The target is the archaeal H/ACA RNA-protein complex protein Gar1.

Target sequence: MQFLGNVQEVTVDGKLVVRATFTPKPRDRVWDNRKKLIGYIVRIFGPVDSPYVTVEPTGDTSLLSVAGRQVYIDGVDDHGKTKGRGRGDNPLPGMQQRTSSQGL

Starting binder sequence: SPKSEKELYDDFVKELKKYLKKEGLSADDVFLIEDKEYGYMINVNGKKYHPDLDENNVVSLYSDNYIYILEDDIFVVEPQ

Backbone model:
Amino acid sequence: MQFLGNVQEVTVDGKLVVRATFTPKPRDRVWDNRKKLIGYIVRIFGPVDSPYVTVEPTGDTSLLSVAGRQVYIDGVDDHGKTKGRGRGDNPLPGMQQRTSSQGL
Amino acid sequence: SPKSEKELYDDFVKELKKYLKKEGLSADDVFLIEDKEYGYMINVNGKKYHPDLDENNVVSLYSDNYIYILEDDIFVVEPQ
């Protein structure tokens, strides 16, 4: 699990806004600290080093209690348990670059 | 005539450069980048951004202090 950020707010249309510590992939699964599925990444915008991301929550996610919650992406710091998480996120051939470029 | 995604971002970059010059800021290294995984990004003098394009062809760029918006050839800058 790789720490994404904290849920800052819920939009009027029921999406979660996270100021992320890195740029995740579109449609990445988003988990809480207890490995409960919170939702999926649907938009990424703003500075590449610290983007805003929106998360489409699952029906099981309580919108009344989600603000401030720490959320995570499946990552490499979990010994092999999450190595298959990107099976549905097929990168384009020759395109495997998460940019970590500086911003203004 | 309908514009492609690239044309919309190219127009945004042109308007952003005009704004920066008008404000007495550098626009020397402001350009569109095509990233294989994330699509288009915008470099602004060494800092890179994910632009936002909505269903109404509105282009937005969220920086730390401003939101830059192009809608129907009207360029607007709002504080954040």
């Amino acid at each position: 699990m790789q720490f994404l950020g904290n849920v800052q707010e819920v939009t009027v249309d029921g999406k979660l806004v996270v100021r992320a510590t890195f740029t995740p992939k579109p449609r990445d699964r988003v988990w809480d600290n207890r490995k409960k599925l919170i939702g999926y990444i649907v938009r990424i915008f703003g500075p590449v080093d610290s983007p805003y991301v929106t998360v489409e929550p699952t029906g099981d996610t309580s919108l009344l209690s989600v603000a401030g919650r720490q959320v995570y992406i499946d990552g490499v710091d979990d010994h092999g348990k999450t190595k298959g998480r990107g099976r549905g996120d097929n990168p384009l051939p020759g395109m495997q670059q998460r940019t970590s470029s500086q911003g203004l | 005539s309908p514009k492609s995604e690239k044309e919309l971002y190219d127009d945004f970059v042109k308007e952003l450069k005009k704004y920066l010059k008008k404000e007495g800021l550098s626009a020397d290294d402001v350009f569109l980048i095509e990233d294989k995984e994330y699509g288009y990004m915008i470099n602004v003098n060494g800092k890179k951004y994910h632009p936002d394009l909505d269903e109404n062809n509105v282009v937005s760029l969220y920086s730390d202090n401003y939101i830059y918006i192009l809608e129907d050839d009207i360029f607007v800058v709002e504080p954040q």

All structures and binding effects here are computed estimates, which experiments would still have to confirm.

## Candidate 1

Changing the binder by Y38->N, Y49->F, D54->E and D64->I makes predicted binding much weaker, so the starting design remains the parent sequence. In the parent, loop residue Y38 lies against target T23 and P26 and hydrogen-bonds to the backbone of target P24. Strand residue Y49 covers target G46 and P47, D54 only grazes target R43, and loop residue D64 forms a salt bridge with target R19. The candidate has no reliable bound model. Losing a ring at 38 and a charge at 64 could both matter.

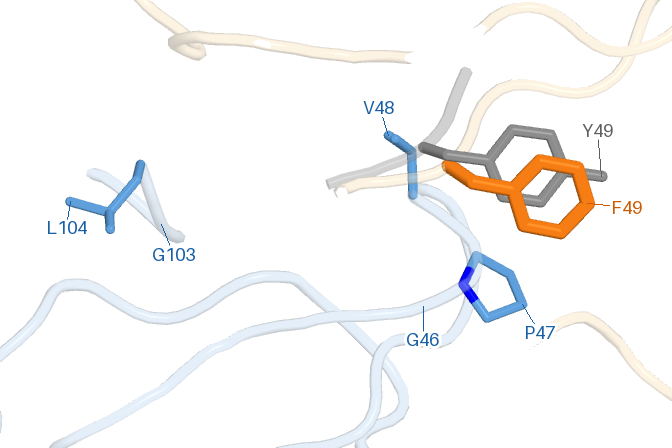
Y49->F near target G46, P47 and V48, with the old side chain in gray, the new one in orange and target residues in blue. Dashes in these pictures mark polar contacts in a single prediction; some don't hold up in repeat predictions, and the text doesn't count them.

## Candidate 2

With K36->W, Y38->F, M41->L and D64->W, the binder likely ranks far below the parent, and its placement is uncertain. K36 has no lasting target contact, and M41 only brushes target V48. The likelier costs are elsewhere: phenylalanine lacks the hydroxyl of Y38, and tryptophan cannot replace the salt bridge to target R19.

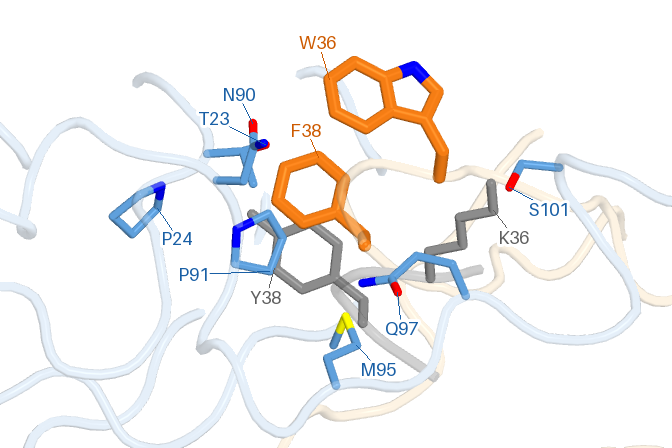
Y38->F and K36->W, with target residues including T23, P24 and M95.

## Candidate 3

If the binder carries Q80->N, it is predicted to bind more strongly, and this becomes the parent sequence. Residue 80 ends the last strand and hydrogen-bonds to target Y52 both before and after. Asparagine offers the same amide on a shorter side chain, and the binding pose shifts. A better fit is plausible, but the contacts alone do not explain the gain.

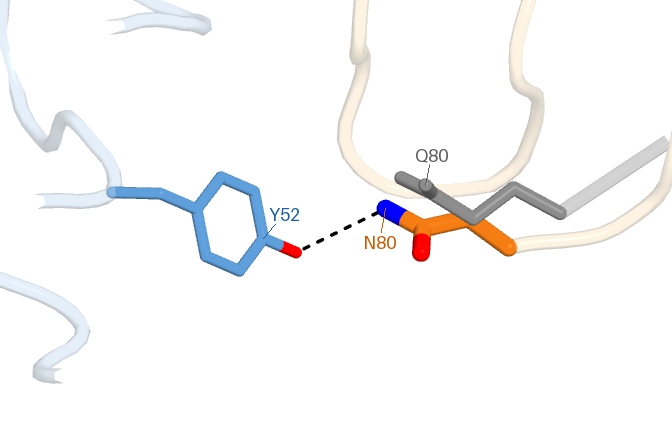
Q80->N beside target Y52.

## Candidate 4

M41->I, K47->R and D64->E likely make a tighter binder, and all three carry forward. Residue 41 still only brushes target V48. On the third strand, R47 rests against target P47, which lysine hardly reached, although it also nears the like charge of target R19. E64 keeps the salt bridge to that arginine.

The pose shifts: binder Y38 gains target V48, S63 hydrogen-bonds to the backbone of target G103, and Y66 settles against that glycine. These gains may outweigh the lost salt bridge between binder E37 and target K25, but no single change can take the credit.

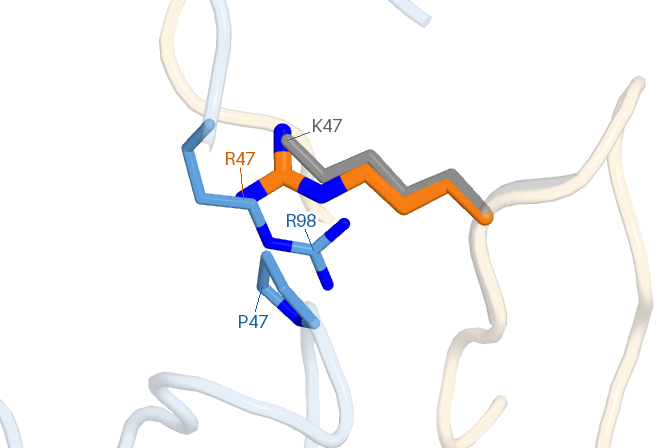
K47->R near target P47 and R98, with the old binder laid onto the new pose.

## Candidate 5

Predicted affinity after Y62->R, S63->L and E64->V stands far below the parent's, with no dependable pose. These changes remove the strand tyrosine that lies against target F45 and Y52, the small loop residue next to target G103 and L104, and the acid paired with target R19. Each could contribute.

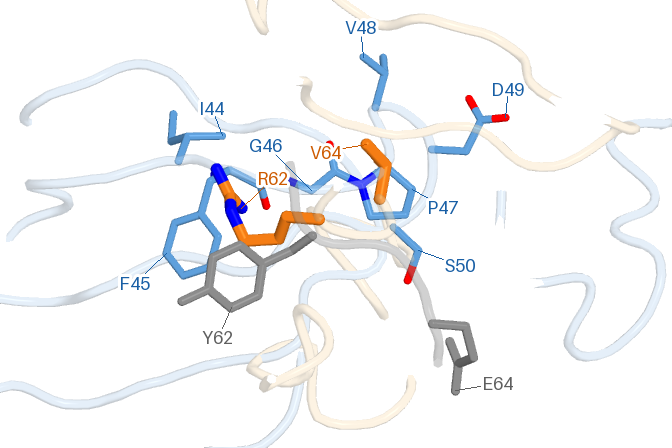
Y62->R and E64->V laid onto the parent's pose, near target I44, F45, G46 and P47.

## Candidate 6

For L16->A, R47->M and L61->N, the affinity prediction is sharply down, and no convincing complex emerges. In the parent, helix residue L16 contacts target L104, strand residue L61 grazes it, and R47 meets target P47. Replacing two leucines with a small and a polar residue may weaken the hydrophobic seat for target L104, or the binder's own core.

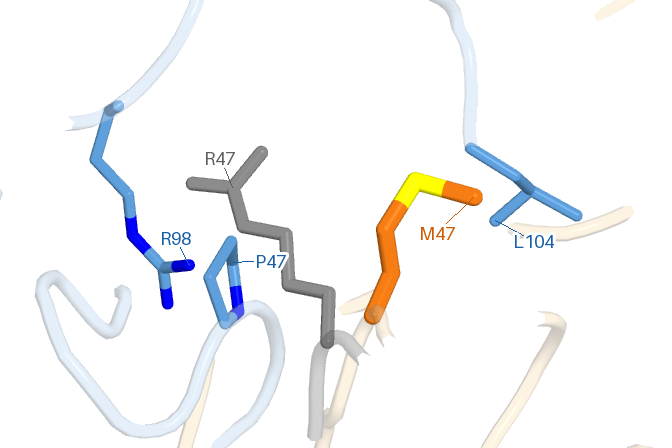
R47->M laid onto the parent's pose, near target P47, R98 and L104.

## Candidate 7

Y38->A, Y49->F, D52->G and E64->Q make predicted binding much weaker. A38 loses the ring's contacts with target T23 and V48. F49 keeps target G46 and P47 but lets go of target L104. G52 gives up a salt bridge to target R43 and most of its contact with target F45, while Q64 no longer holds target R19. The interface thins at all four sites, so the cost is probably shared.

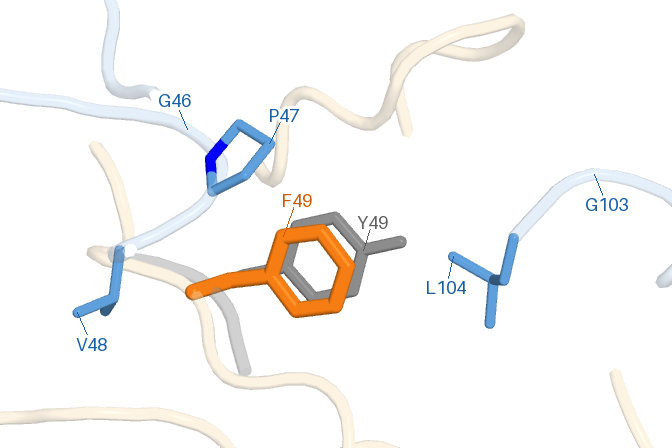
Y49->F with target G46, P47, V48, G103 and L104.

## Candidate 8

With E55->K, E64->N and N65->D, the binder likely ranks alongside the parent, which is retained. All three sit in loops. Residue 55 stays clear of the target, residue 65 remains marginal near target G103, and binder S63 loses touch with target L104. N64 replaces the salt bridge to target R19 with a hydrogen bond, suggesting that a neutral polar partner can suffice.

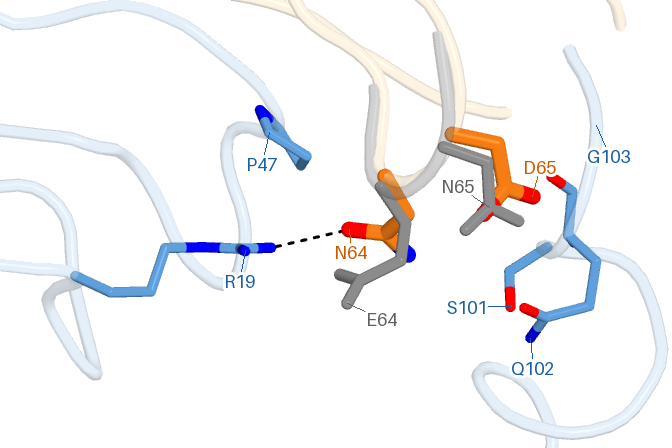
E64->N and N65->D near target R19, Q102 and G103.

## Candidate 9

If the binder takes L16->P, R47->K and N80->R, it is expected to bind far less strongly, and it finds no trustworthy pose. Proline may disrupt the helix that presents residue 16 to target L104, and arginine is much longer than the asparagine bonded to target Y52. Lysine at 47 is less suspect, since earlier parents carry it.

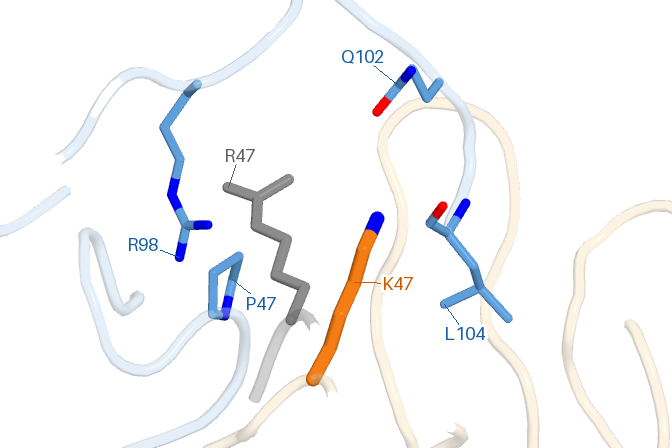
R47->K laid onto the parent's pose, near target P47, R98 and L104.

## Candidate 10

G39->P, H50->L, S60->Y and E64->N likely make a tighter binder, which becomes the parent sequence. Residues 39 and 60 have no lasting target contact before or after, and N64 again hydrogen-bonds to target R19. On the third strand, L50 gives up histidine's contacts with target T23, including a hydrogen bond. It keeps target I44, F45 and V48, along with the backbone bond to target G46.

As the pose shifts, binder Y38 leaves target V48 for P26, I44 and a hydrogen bond to the P24 backbone, while binder Y49 loses target G46. Leucine plausibly suits its nonpolar surroundings, and proline may stiffen the Y38 loop, but neither effect is isolated.

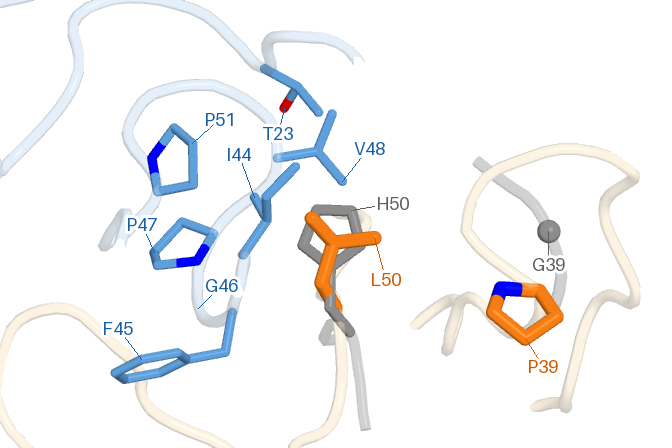
H50->L and G39->P with target T23, I44, F45 and V48.

## Candidate 11

Predicted affinity after L25->H stands about level with the parent's, and the change is not kept. This loop leucine only skims target S100, and histidine makes no lasting contact. Binder Y49 regains target G46, with no evident benefit.

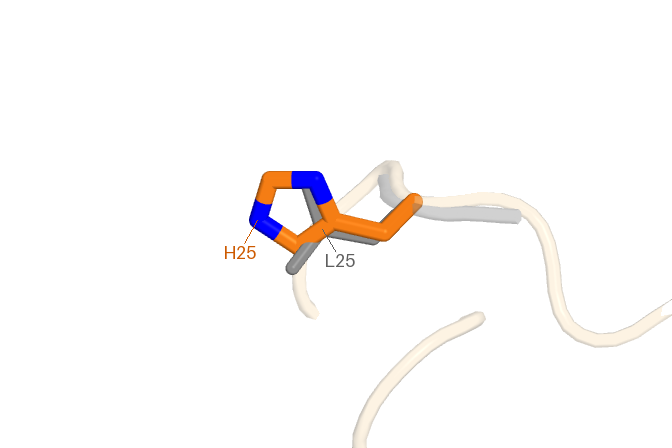
L25->H, with the old binder laid onto the new pose and no target residue close enough to draw.

## Candidate 12

For Y62->E, the affinity prediction drops steeply, and the binder has no reliable placement. This single change isolates the tyrosine that lies against target F45 and Y52. Charges of both signs have now fared poorly here, which suggests that this aromatic patch needs a large, uncharged partner.

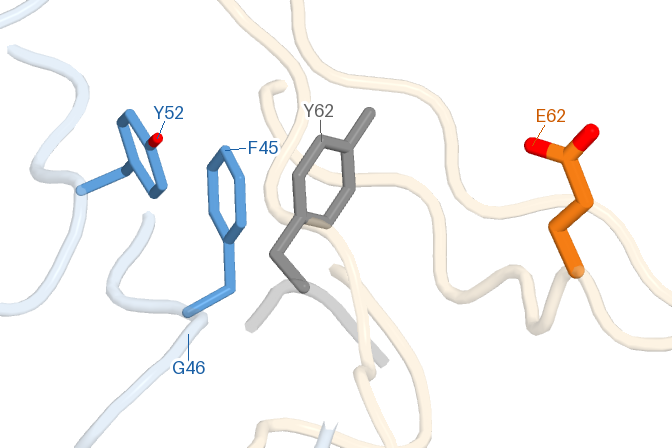
Y62->E laid onto the parent's pose, near target F45, G46 and Y52.

## Candidate 13

Y66->N makes predicted binding essentially no different, so the parent stays. The strand tyrosine lies against target G103, whereas the shorter asparagine hardly reaches it. That contact appears to contribute little.

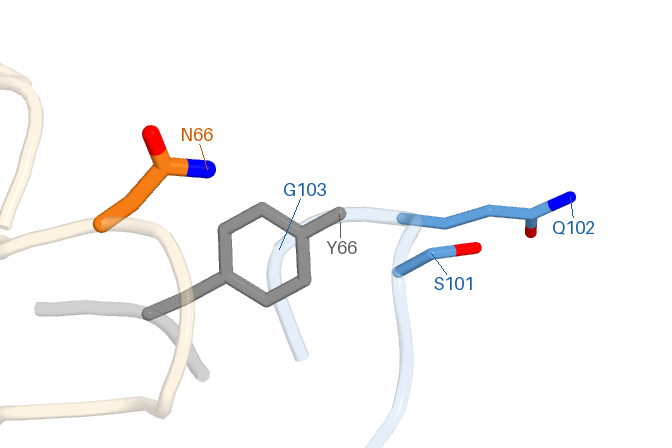
Y66->N near target S101, Q102 and G103.

## Candidate 14

With L25->E, Y49->K and S63->L, the binder likely ranks far below the parent, and its pose is unresolved. Residue 25 is peripheral. Lysine at 49, however, replaces the ring against target P47 and L104 with a flexible, charged chain. Leucine at 63 may also crowd a spot where serine just touches target P47, G103 and L104.

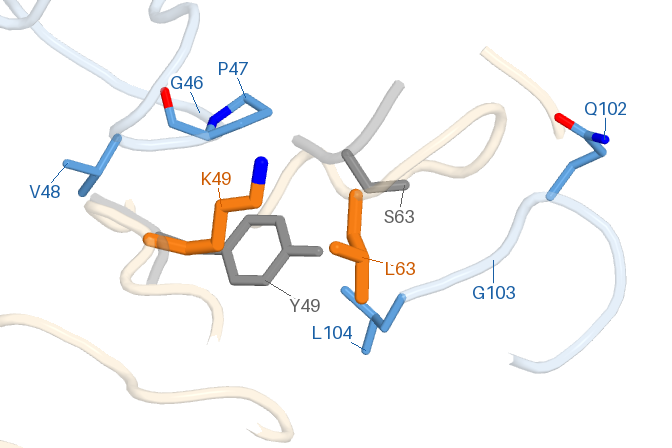
Y49->K and S63->L laid onto the parent's pose, near target P47, G103 and L104.

## Candidate 15

If the binder carries Y49->I, Y66->Q and Y68->V, it is predicted to bind far less strongly, again without a credible complex. Y66 has already proved replaceable by an amide, so suspicion falls on strand residues Y49 and Y68, which both contact target L104. Smaller branched side chains may be unable to replace their broad rings.

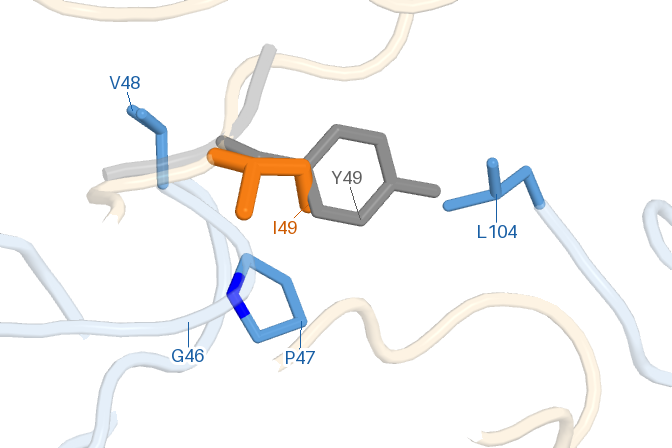
Y49->I laid onto the parent's pose, near target P47, V48 and L104.

## Candidate 16

Y68->R likely makes a much looser binder, with no well-defined pose. Here the loss traces to one residue, the tyrosine against target L104. A charged group is probably a poor neighbor for that leucine, although the ring may also support the binder's fold.

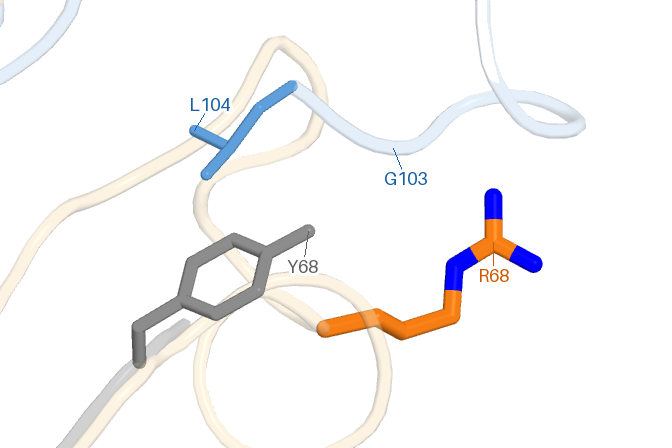
Y68->R laid onto the parent's pose, near target G103 and L104.

## Candidate 17

Predicted affinity after L25->Y stands roughly level with the parent's, and the change is set aside. Tyrosine reaches target Q102 and G103, where leucine only skimmed target S100. Extra contact at this edge does not appear to add strength.

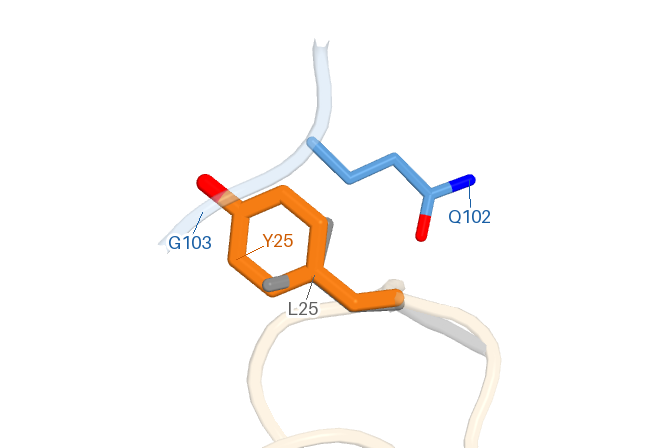
L25->Y near target Q102 and G103, with the old binder laid onto the new pose.

## Candidate 18

For R47->S, the affinity prediction is flat, and the parent is retained. Arginine by now contacts target L104, while serine only grazes target T99, S100 and G103. Other binder residues may compensate: L61 meets target L104, and Y49 and S63 hydrogen-bond to its backbone.

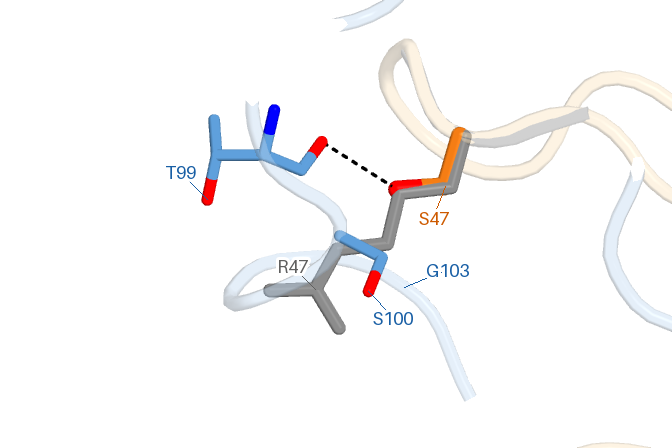
R47->S near target T99, S100 and G103, with the old binder laid onto the new pose.

## What the predictions favor

The best design is candidate 10, which is predicted to bind far better than the start and has a confidently modelled interface. It carries G39->P, M41->I, K47->R, H50->L, S60->Y, D64->N and Q80->N.

Final binder sequence: SPKSEKELYDDFVKELKKYLKKEGLSADDVFLIEDKEYPYIINVNGRKYLPDLDENNVVYLYSNNYIYILEDDIFVVEPN

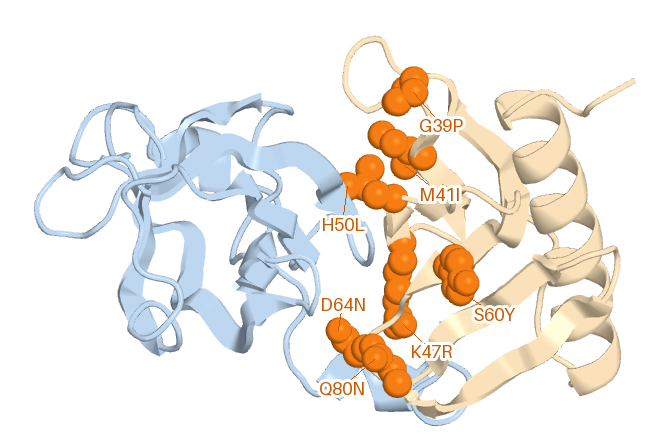
The final complex, with the target in pale blue, the binder in pale orange and side chains that differ from the start as orange spheres.

The predictions favor a binder whose K48 and L50 pair backbone to backbone with target V48 and G46, with uncharged side chains covering the surrounding surface. Single changes give the firmest support for keeping Y62 against target F45 and Y52, and Y68 against target L104. Grouped changes also point to Y38 by target T23, P24 and P26, Y49 by target P47 and L104, and L16 by target L104.

Polar partners suit the edges: an acid at binder 52 for target R43, an acid or asparagine at 64 for target R19, and asparagine at 80 for target Y52. Binder positions 25, 47 and 66 tolerate some variety.

The clearest things to avoid are charged replacements at binder 62 and 68. Hydrophobic residues at 64, leucine at 63, and any replacement of L16, Y38 or Y49 also look unfavorable, though these appear only alongside other changes.